Substitutions in a minibinder against a Trichomonascaceae CoA-binding domain-containing protein

The binder covered a surface of short helices and proline- and glycine-containing loops on its target, a CoA-binding domain-containing protein from Trichomonascaceae. All structures and binding effects reported here were computed, and none was measured.

Target sequence: MDSFFKANRVYAVAGASSNPSKFGYKVLKWYKDRNIPAVPINFRKEVILEIPSVEDVTQVPVKPGQDVAISVVSPPAVTQKMLESLDKAQGNVEAVWLQPGTYDQAVLALAQEKVPNVITDCILVKGDNYLPSKL

Starting binder, 88 residues: NEEFDRYFTYMIEMAVDLAEEMFELAEEEGGESFIDRAISWLESKIRYFENFDEQNPEEGELSPEARRFRRRHLRQLRRFLRRVRRLR

The two are predicted to dock like this:
């Protein structure tokens, strides 16, 4: 059973933003509020929520035995470029979470081709349903 | 219904965030295919949000507050659509 959240997985937020009114900030905050470490991907390499950003998905550090899951908050063309670079990531990208509006039909098809687990939903509303049971 | 309003609010706010980013990219480095793609995306999202209640009849109607929020954000999306079209 492939859940988005699991052990030995590195999380990243593609399209992270330092602006609190933007969803790239809100999605990173969602991870931080739940104590799930996530690497912000931000072209400007800003520090966001006290977390240093990496420039692109290829810079997300991955240790042996880890794979990668990415939450995406970017327009379709930017999402497409990120998906096209996944073969250069430091580990296997096994899951992507596409926020509403981050894809069109071409991008969705590409994501499903490249990544085994593709979620198309809003993590701010539905994300808690994917957290591991149970405490 | 409060959860329905909240889901809608997040979706249309996200669309405005993405529209702004698309316009900035189109203005800086956009080619004709990128601009056409952005126009198509904007037209699709505007249509979707204009008809949101009709597409989700089991959830009931958006509250008056959410409908006002929709009007404000639809104006923003339509403004971005006009701006992107001028780049063509």
């Amino acid at each position: 059973m492939d859940s988005f959240f699991k052990a030995n997985r590195v999380y990243a937020v593609a399209g992270a933003s330092s602006n609190p009114s933007k969803f790239g900030y809100k999605v990173l905050k969602w991870y931080k509020d739940r104590n799930i470490p996530a690497v912000p991907i931000n072209f400007r390499k800003e520090v966001i929520l006290e977390i240093p950003s990496v420039e692109d998905v290829t810079q997300v550090p991955v240790k042996p035995g880890q794979d990668v899951a990415i939450s995406v908050v970017s327009p379709p063309a930017v999402t497409q470029k990120m998906l096209e670079s996944l073969d250069k990531a430091q580990g296997n990208v096994e899951a992507v979470w596409l926020q509403p509006g981050t894809y069109d039909q071409a991008v969705l098809a590409l994501a499903q081709e490249k990544v085994p687990n593709v979620i198309t939903d809003c993590i701010l509303v539905k994300g808690d349903n994917y957290l591991p049971s149970k405490l | 219904n409060e959860e329905f309003d909240r889901y809608f609010t997040y979706m249309i706010e996200m669309a405005v965030d993405l529209a702004e980013e698309m316009f900035e990219l189109a203005e800086e480095e956009g080619g004709e295919s990128f601009i056409d793609r952005a126009i198509s995306w904007l037209e699709s999202k505007i249509r979707y949000f204009e008809n949101f209640d009709e597409q989700n009849p089991e959830e009931g109607e958006l509250s008056p507050e959410a409908r006002r929020f929709r009007r404000r954000h639809l104006r923003q999306l339509r403004r971005f659509l006009r701006r992107v079209r001028r780049l063509r």

The binder's first helix ran from target C122, L124 and V125, past K22 and F23, to the loops around P75 and G101. Its second helix met target P76, A77, Q80, G101 and D104. Each mutant was made from, and compared with, the incumbent, the best design up to that point.

(1) R6K+L18I. Binder R6 only grazed target V125, while L18 lay against target S74, P75, G101 and T102. With these substitutions, predicted binding weakened. K6 made no lasting contact, and I18 no longer reached T102. Isoleucine branches closer to the backbone than leucine and may have fitted these loops less well, although R6K could also have contributed.

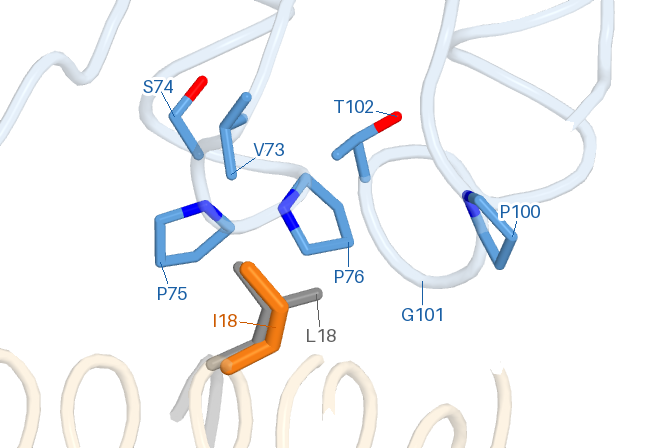
L18I beside target S74, P75, G101 and T102, with the old side chain gray, the new one orange and target residues blue. In every panel, a dashed line is a polar contact in that particular model; the description keeps to bonds found in a majority of the models.

(2) E13M+E20Q. Binder E13 rested on target F23, and E20 formed a salt bridge with target K22. The mutant was predicted to match the incumbent, which was retained. M13 still rested on F23, and Q20 hydrogen-bonded to K22. Neither acidic charge seemed essential, perhaps because the neutral replacements kept the same partners.

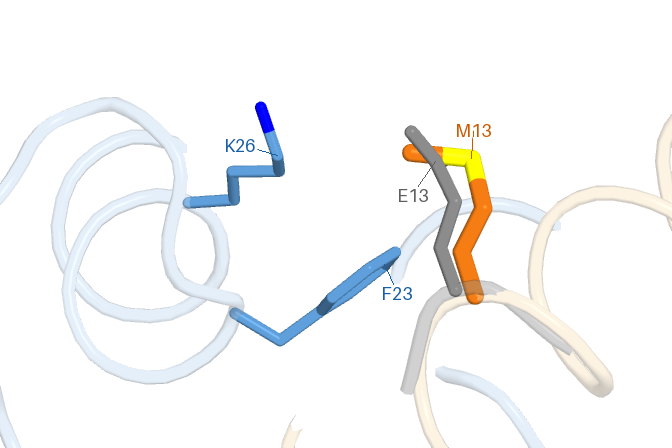
E13M with target F23 and K26.

(3) E13D+D17M. Binder E13 touched target F23, while D17 lay against target K22, formed a salt bridge with it and hydrogen-bonded to the F23 backbone. Predicted binding after the substitutions was reduced. D13 kept its contact and M17 touched K22 and F23, but both polar bonds were gone, and binder Y10 lost target C122. Methionine cannot replace a carboxylate's bonding, which made D17M the likelier cause.

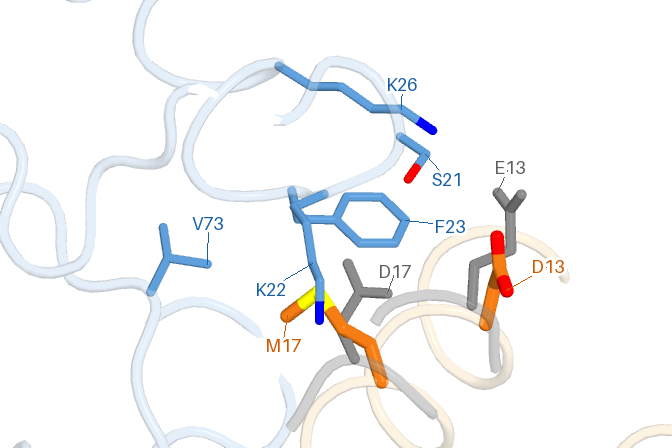
D17M and E13D near target K22, F23 and K26.

(4) M22Q+Q55P. Binder M22 touched target P75, and Q55 had no persistent target contact. With this pair, predicted binding held steady, and neither substitution was kept. Q22 still met P75, and P55 stayed clear of the target. The contact with P75 apparently did not require a hydrophobic side chain at binder position 22.

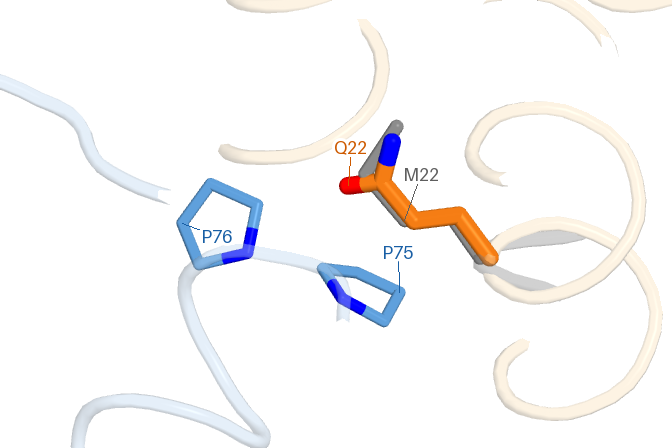
M22Q next to target P75 and P76.

(5) Y10V+D17S. Binder Y10 spanned target F23, C122, L124 and V125, and D17 made its polar bonds to target K22 and F23. The mutant was predicted to underperform the incumbent. V10 reached only V125, and S17 touched F23 without either bond. Both side chains were probably too short, and their effects could not be separated.

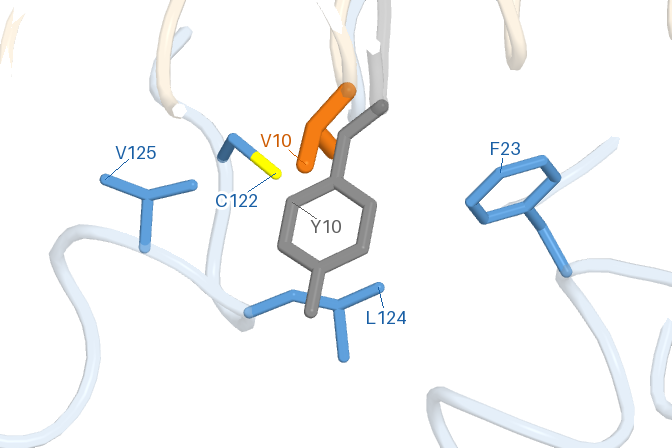
Y10V among target F23, C122, L124 and V125.

(6) Y7D+M14L. Binder Y7 lay on target C122 and V125, and M14 on target F23 and Q99. Computed binding was essentially unchanged, so the incumbent stayed. D7 retained only V125, whereas L14 kept methionine's partners and added target P100. Either both substitutions mattered little or a gain offset a loss.

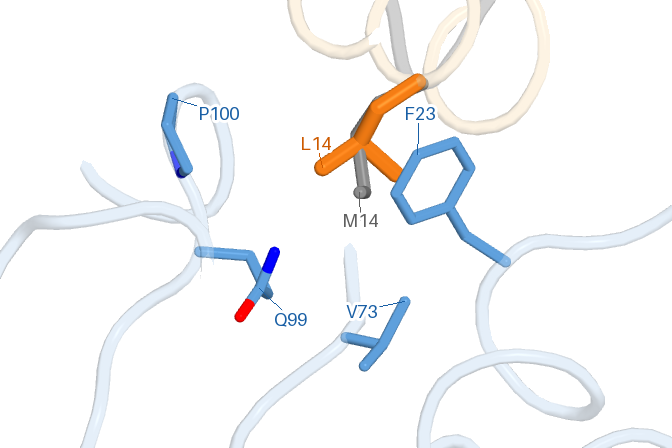
M14L with target F23, V73, Q99 and P100.

(7) D17M+R37Y. Binder D17 bonded to target K22 and F23, while R37, on the second helix, hydrogen-bonded to target Q80 and formed a salt bridge with target D104. With both replaced, predicted binding weakened sharply. No reliable binding arrangement emerged, so new contacts could not be assigned. The result was poorer than for mutant 3, which also carried D17M, suggesting an added cost from losing the arginine.

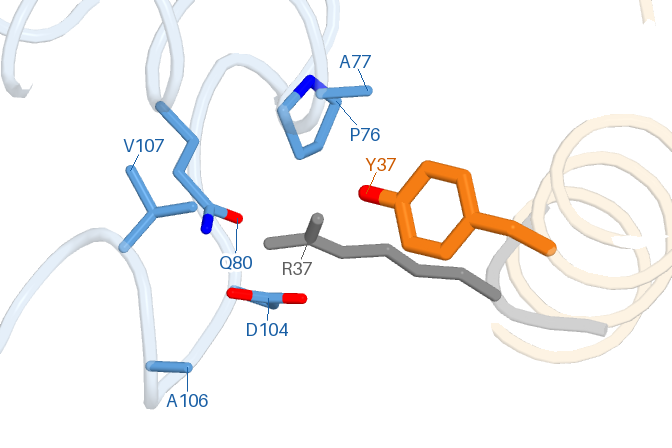
R37Y near target A77, Q80 and D104.

(8) E13T+E21R+R37H. Binder E13 touched target F23, E21 touched target P75, and R37 bonded to target Q80 and D104. The mutant was predicted to fall far short of the incumbent. T13 and R21 kept the old contacts, but R21 brought a positive charge close to target R44. H37 touched and hydrogen-bonded to D104, without the salt bridge or the bond to Q80, and binder Y10 lost target C122. Charge repulsion and a shorter, largely neutral residue at position 37 were both plausible causes.

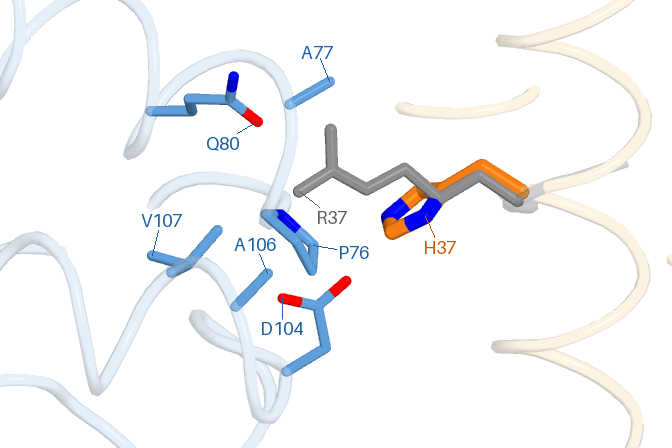
R37H beside target Q80, D104 and their neighbors.

(9) D17K+R37L. Binder D17 and R37 paired with the opposite charges of target K22 and D104, respectively. Predicted binding after the substitutions was greatly reduced, and the complex could not be modelled with confidence. A lysine at position 17 would be expected to repel K22, and leucine offers no polar group to D104 or Q80.

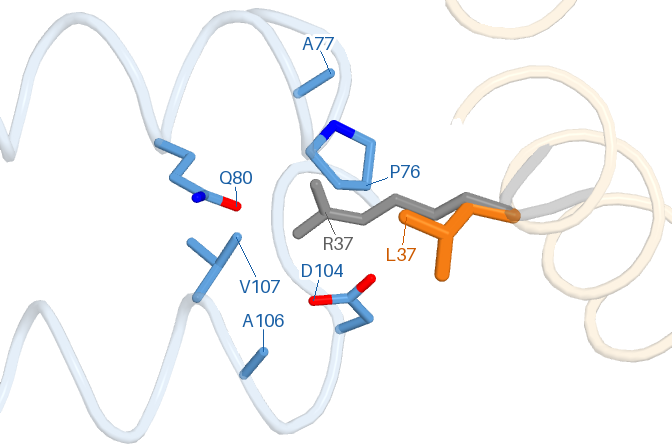
R37L, overlaid on the incumbent's pose, with target A77, Q80 and D104.

(10) M14L+D17E. Binder M14 lay against target F23 and Q99, and D17 engaged target K22 and the F23 backbone. With these substitutions, predicted binding improved, and the mutant became the incumbent. L14 added target P100. E17 kept the backbone hydrogen bond and lay against both K22 and F23, although the salt bridge was no longer seen. Glutamate's extra methylene may have improved packing while preserving a hydrogen-bond acceptor. M14L had brought no net gain in mutant 6, but it was paired there with Y7D, so neither substitution could be credited alone.

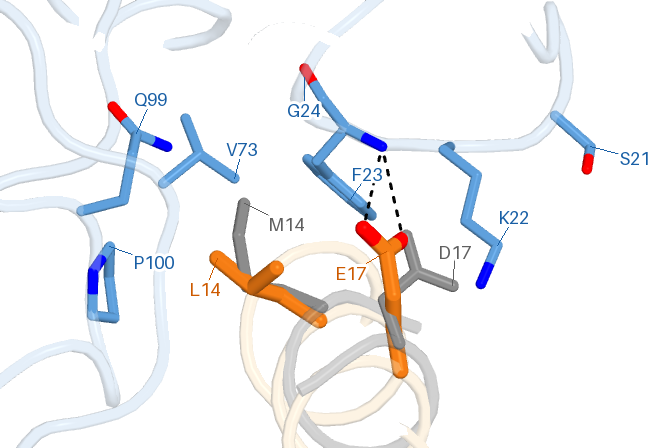
D17E and M14L against target K22, F23, Q99 and P100.

(11) E13S+L18Y. In the new incumbent, binder E13 touched target F23 and formed a salt bridge with target K26, while L18 sat against target S74, P75, G101 and T102. The mutant was predicted to bind much more weakly, and no dependable model of the complex was obtained. Tyrosine may have been too bulky for the space between the loops, and serine could not have maintained the salt bridge.

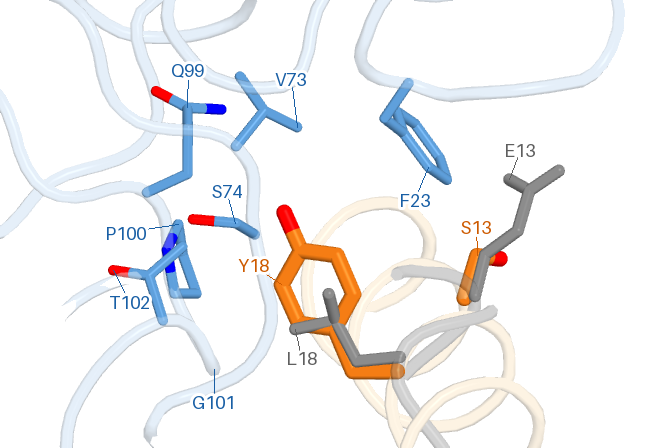
L18Y and E13S with target F23, S74, G101 and T102.

(12) Y10R+L18Q. Binder Y10 covered target F23, C122, L124 and V125, and L18 met the loops carrying target P75 and G101. Computed binding dropped steeply. R10 kept only F23 and V125 and approached the like charge of target K26, while Q18 lost T102. Binder E3 lost target V125 and K126, and binder M22 lost P75. New contacts, including a salt bridge from binder E21 to target K22, did not compensate. Polar side chains probably suited these largely nonpolar sites poorly.

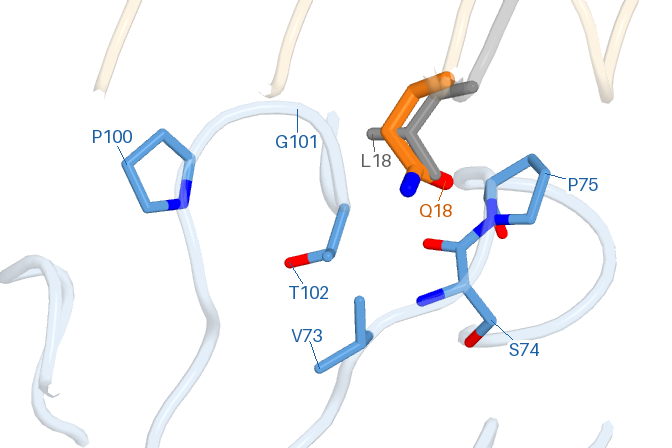
L18Q beside target S74, P75, G101 and T102.

(13) Y7D+M11Q+D53E. Binder Y7 touched target C122 and V125, M11 touched target P100, and D53 had no regular partner on the target. With these substitutions, predicted binding strengthened, and all three passed into the new incumbent. D7 kept only V125, Q11 still met P100, and E53 remained outside the interface. The contacts did not explain the gain, though they suggested that positions 7 and 11 did not need large hydrophobic residues.

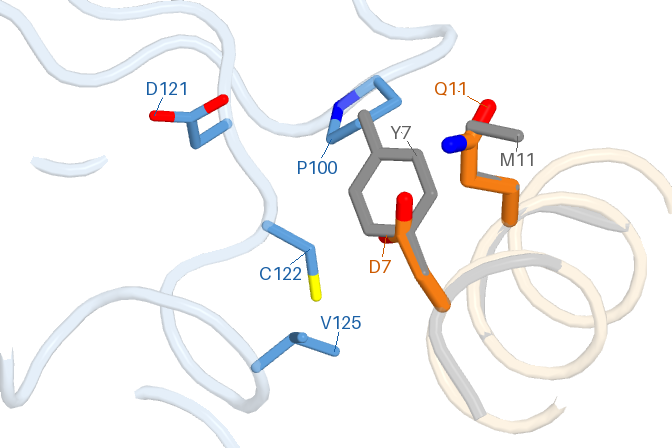
Y7D and M11Q near target P100, C122 and V125.

(14) Y10W+E17A. Binder Y10 lay across target F23, C122, L124 and V125, while E17 touched target K22 and F23 and hydrogen-bonded to the F23 backbone. The mutant was predicted to underperform the incumbent by a wide margin, and its placement on the target was uncertain. Alanine could not have made that hydrogen bond, and tryptophan may have been too large, so this was not a clean test of another aromatic at position 10.

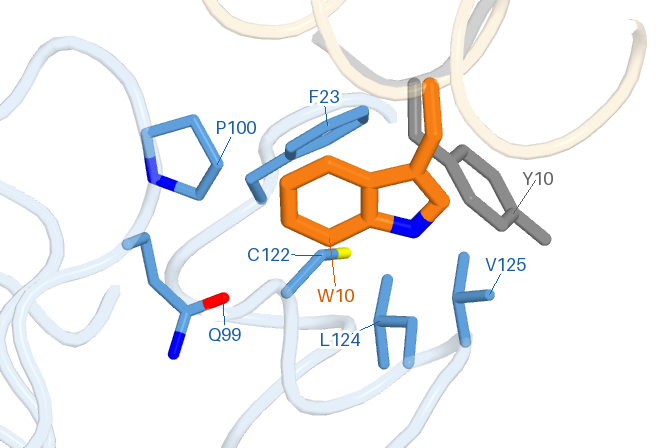
Y10W among target F23, C122, L124 and V125.

(15) E13D+F34A. Binder E13 rested on target F23, and F34 on target A77. Predicted binding was about the same afterwards, and the incumbent stood. D13 kept F23, while A34 no longer held a target contact. The phenylalanine thus appeared dispensable, and the tolerance of E13D supported D17M as the source of the loss in mutant 3.

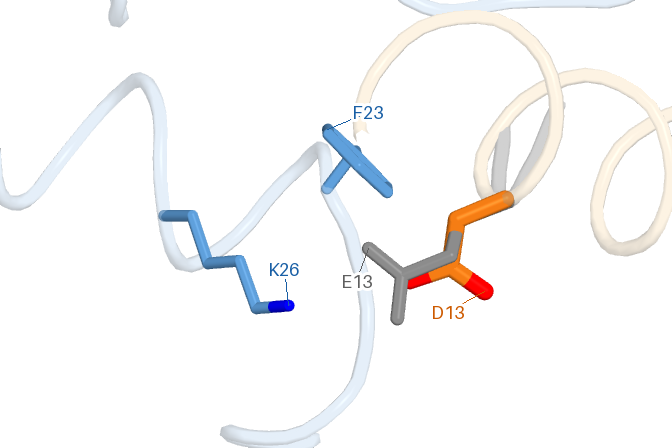
E13D with target F23 and K26.

(16) M22S+A38V. Binder M22 touched target P75 and P76, whereas A38 made no consistent target contact. With this pair, predicted binding held level, and neither substitution was adopted. S22 only brushed P75, and V38 gained no partner. As in mutant 4, position 22 seemed to contribute little.

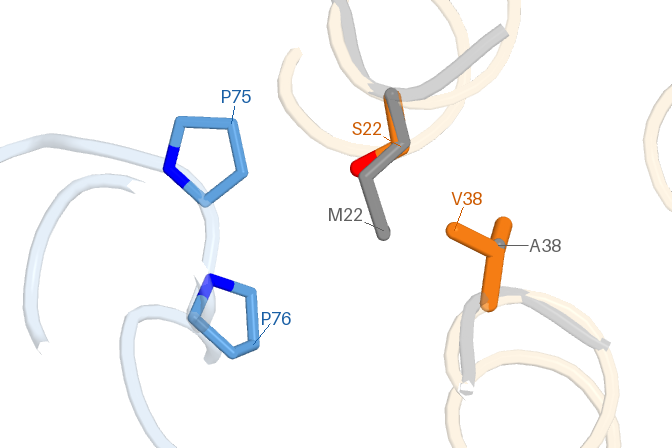
M22S and A38V near target P75 and P76.

(17) D36E+K45Q+F80I. Binder K45 grazed target G101, while binder D36 and F80, the latter on the third helix, had no stable target contacts. The mutant was predicted to match the incumbent and did not replace it. Q45 likewise grazed G101, and E36 and I80 stayed off the target, consistent with all three lying at or beyond the rim of the interface.

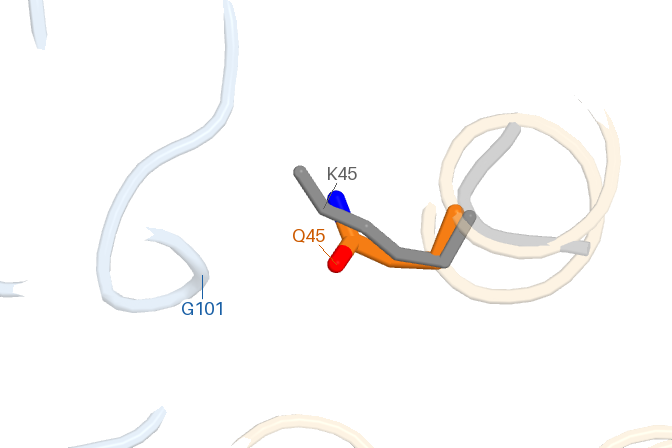
K45Q beside target G101.

(18) R6K+E17T+E21V. Binder R6 skimmed target L124 and V125, E17 engaged target K22 and the F23 backbone, and E21 touched target P75. Predicted binding after the substitutions was much reduced, with no trustworthy arrangement of the complex. Threonine probably could not reproduce glutamate's hydrogen bond. Threonine and valine are also poor helix formers, and either may have unsettled the first helix.

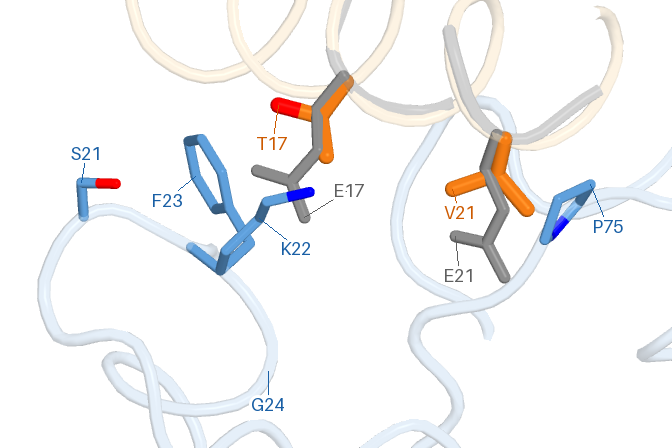
E17T and E21V, overlaid on the incumbent's pose, with target K22, F23 and P75.

(19) D7N+L18F+R37V. Binder D7 touched target V125, L18 sat against target S74, P75, G101 and T102, and R37 bonded to target Q80 and D104. With these substitutions, predicted binding weakened greatly, and the binder shifted on the target. N7 lost its contact, F18 exchanged G101 for target V73, and V37 merely grazed target A77. Binder Y10 left target C122 and L124 for P100, and binder E20 gained a salt bridge with target K22. The larger ring at position 18 may have displaced a binder no longer held by R37.

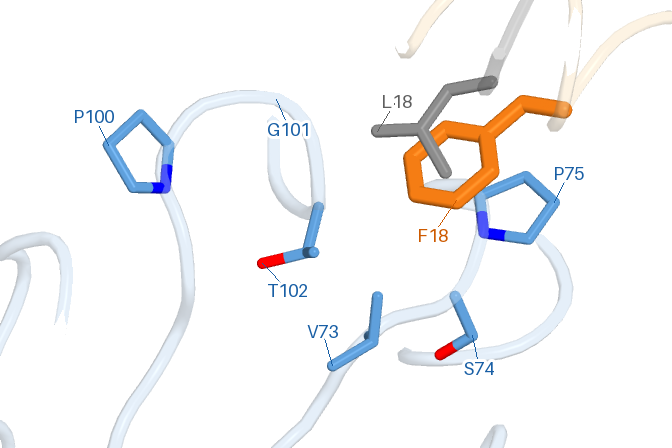
L18F with target V73, S74, P75, G101 and T102.

The best design overall was mutant 13, which carried Y7D+M11Q+M14L+D17E+D53E. It was predicted to bind better than the starting design, and its interface was modelled with confidence.

Final sequence: NEEFDRDFTYQIELAVELAEEMFELAEEEGGESFIDRAISWLESKIRYFENFEEQNPEEGELSPEARRFRRRHLRQLRRFLRRVRRLR

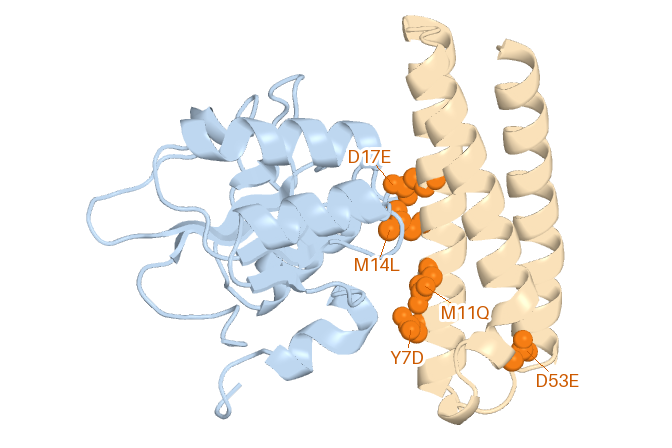
The whole final complex, with the target pale blue, the binder pale orange and the side chains that differ from the start as orange spheres.

The predictions favored a binder built around positions 10, 17, 18 and 37, although no substitution was tested alone. They favored tyrosine at 10 across target F23, C122, L124 and V125, and a carboxylate at 17 accepting a hydrogen bond from the target F23 backbone, with glutamate in the best design. They also favored leucine at 18 against target S74, P75, G101 and T102, and arginine at 37 reaching target Q80 and D104. Binder L14 on target F23 and Q99 accompanied these, as did W41 on target P76 and G101, which was never varied. Positions 7, 11, 13, 20, 22 and 34 tolerated the polar, smaller or similar residues seen in the level and improved mutants.

The predictions argued against removing the carboxylate at 17, replacing Y10 or R37 with any residue tried, and putting β-branched, polar or aromatic side chains at 18. They also suggested avoiding positive charge at binder positions 10, 17 and 21, which lay near target K26, K22 and R44, respectively.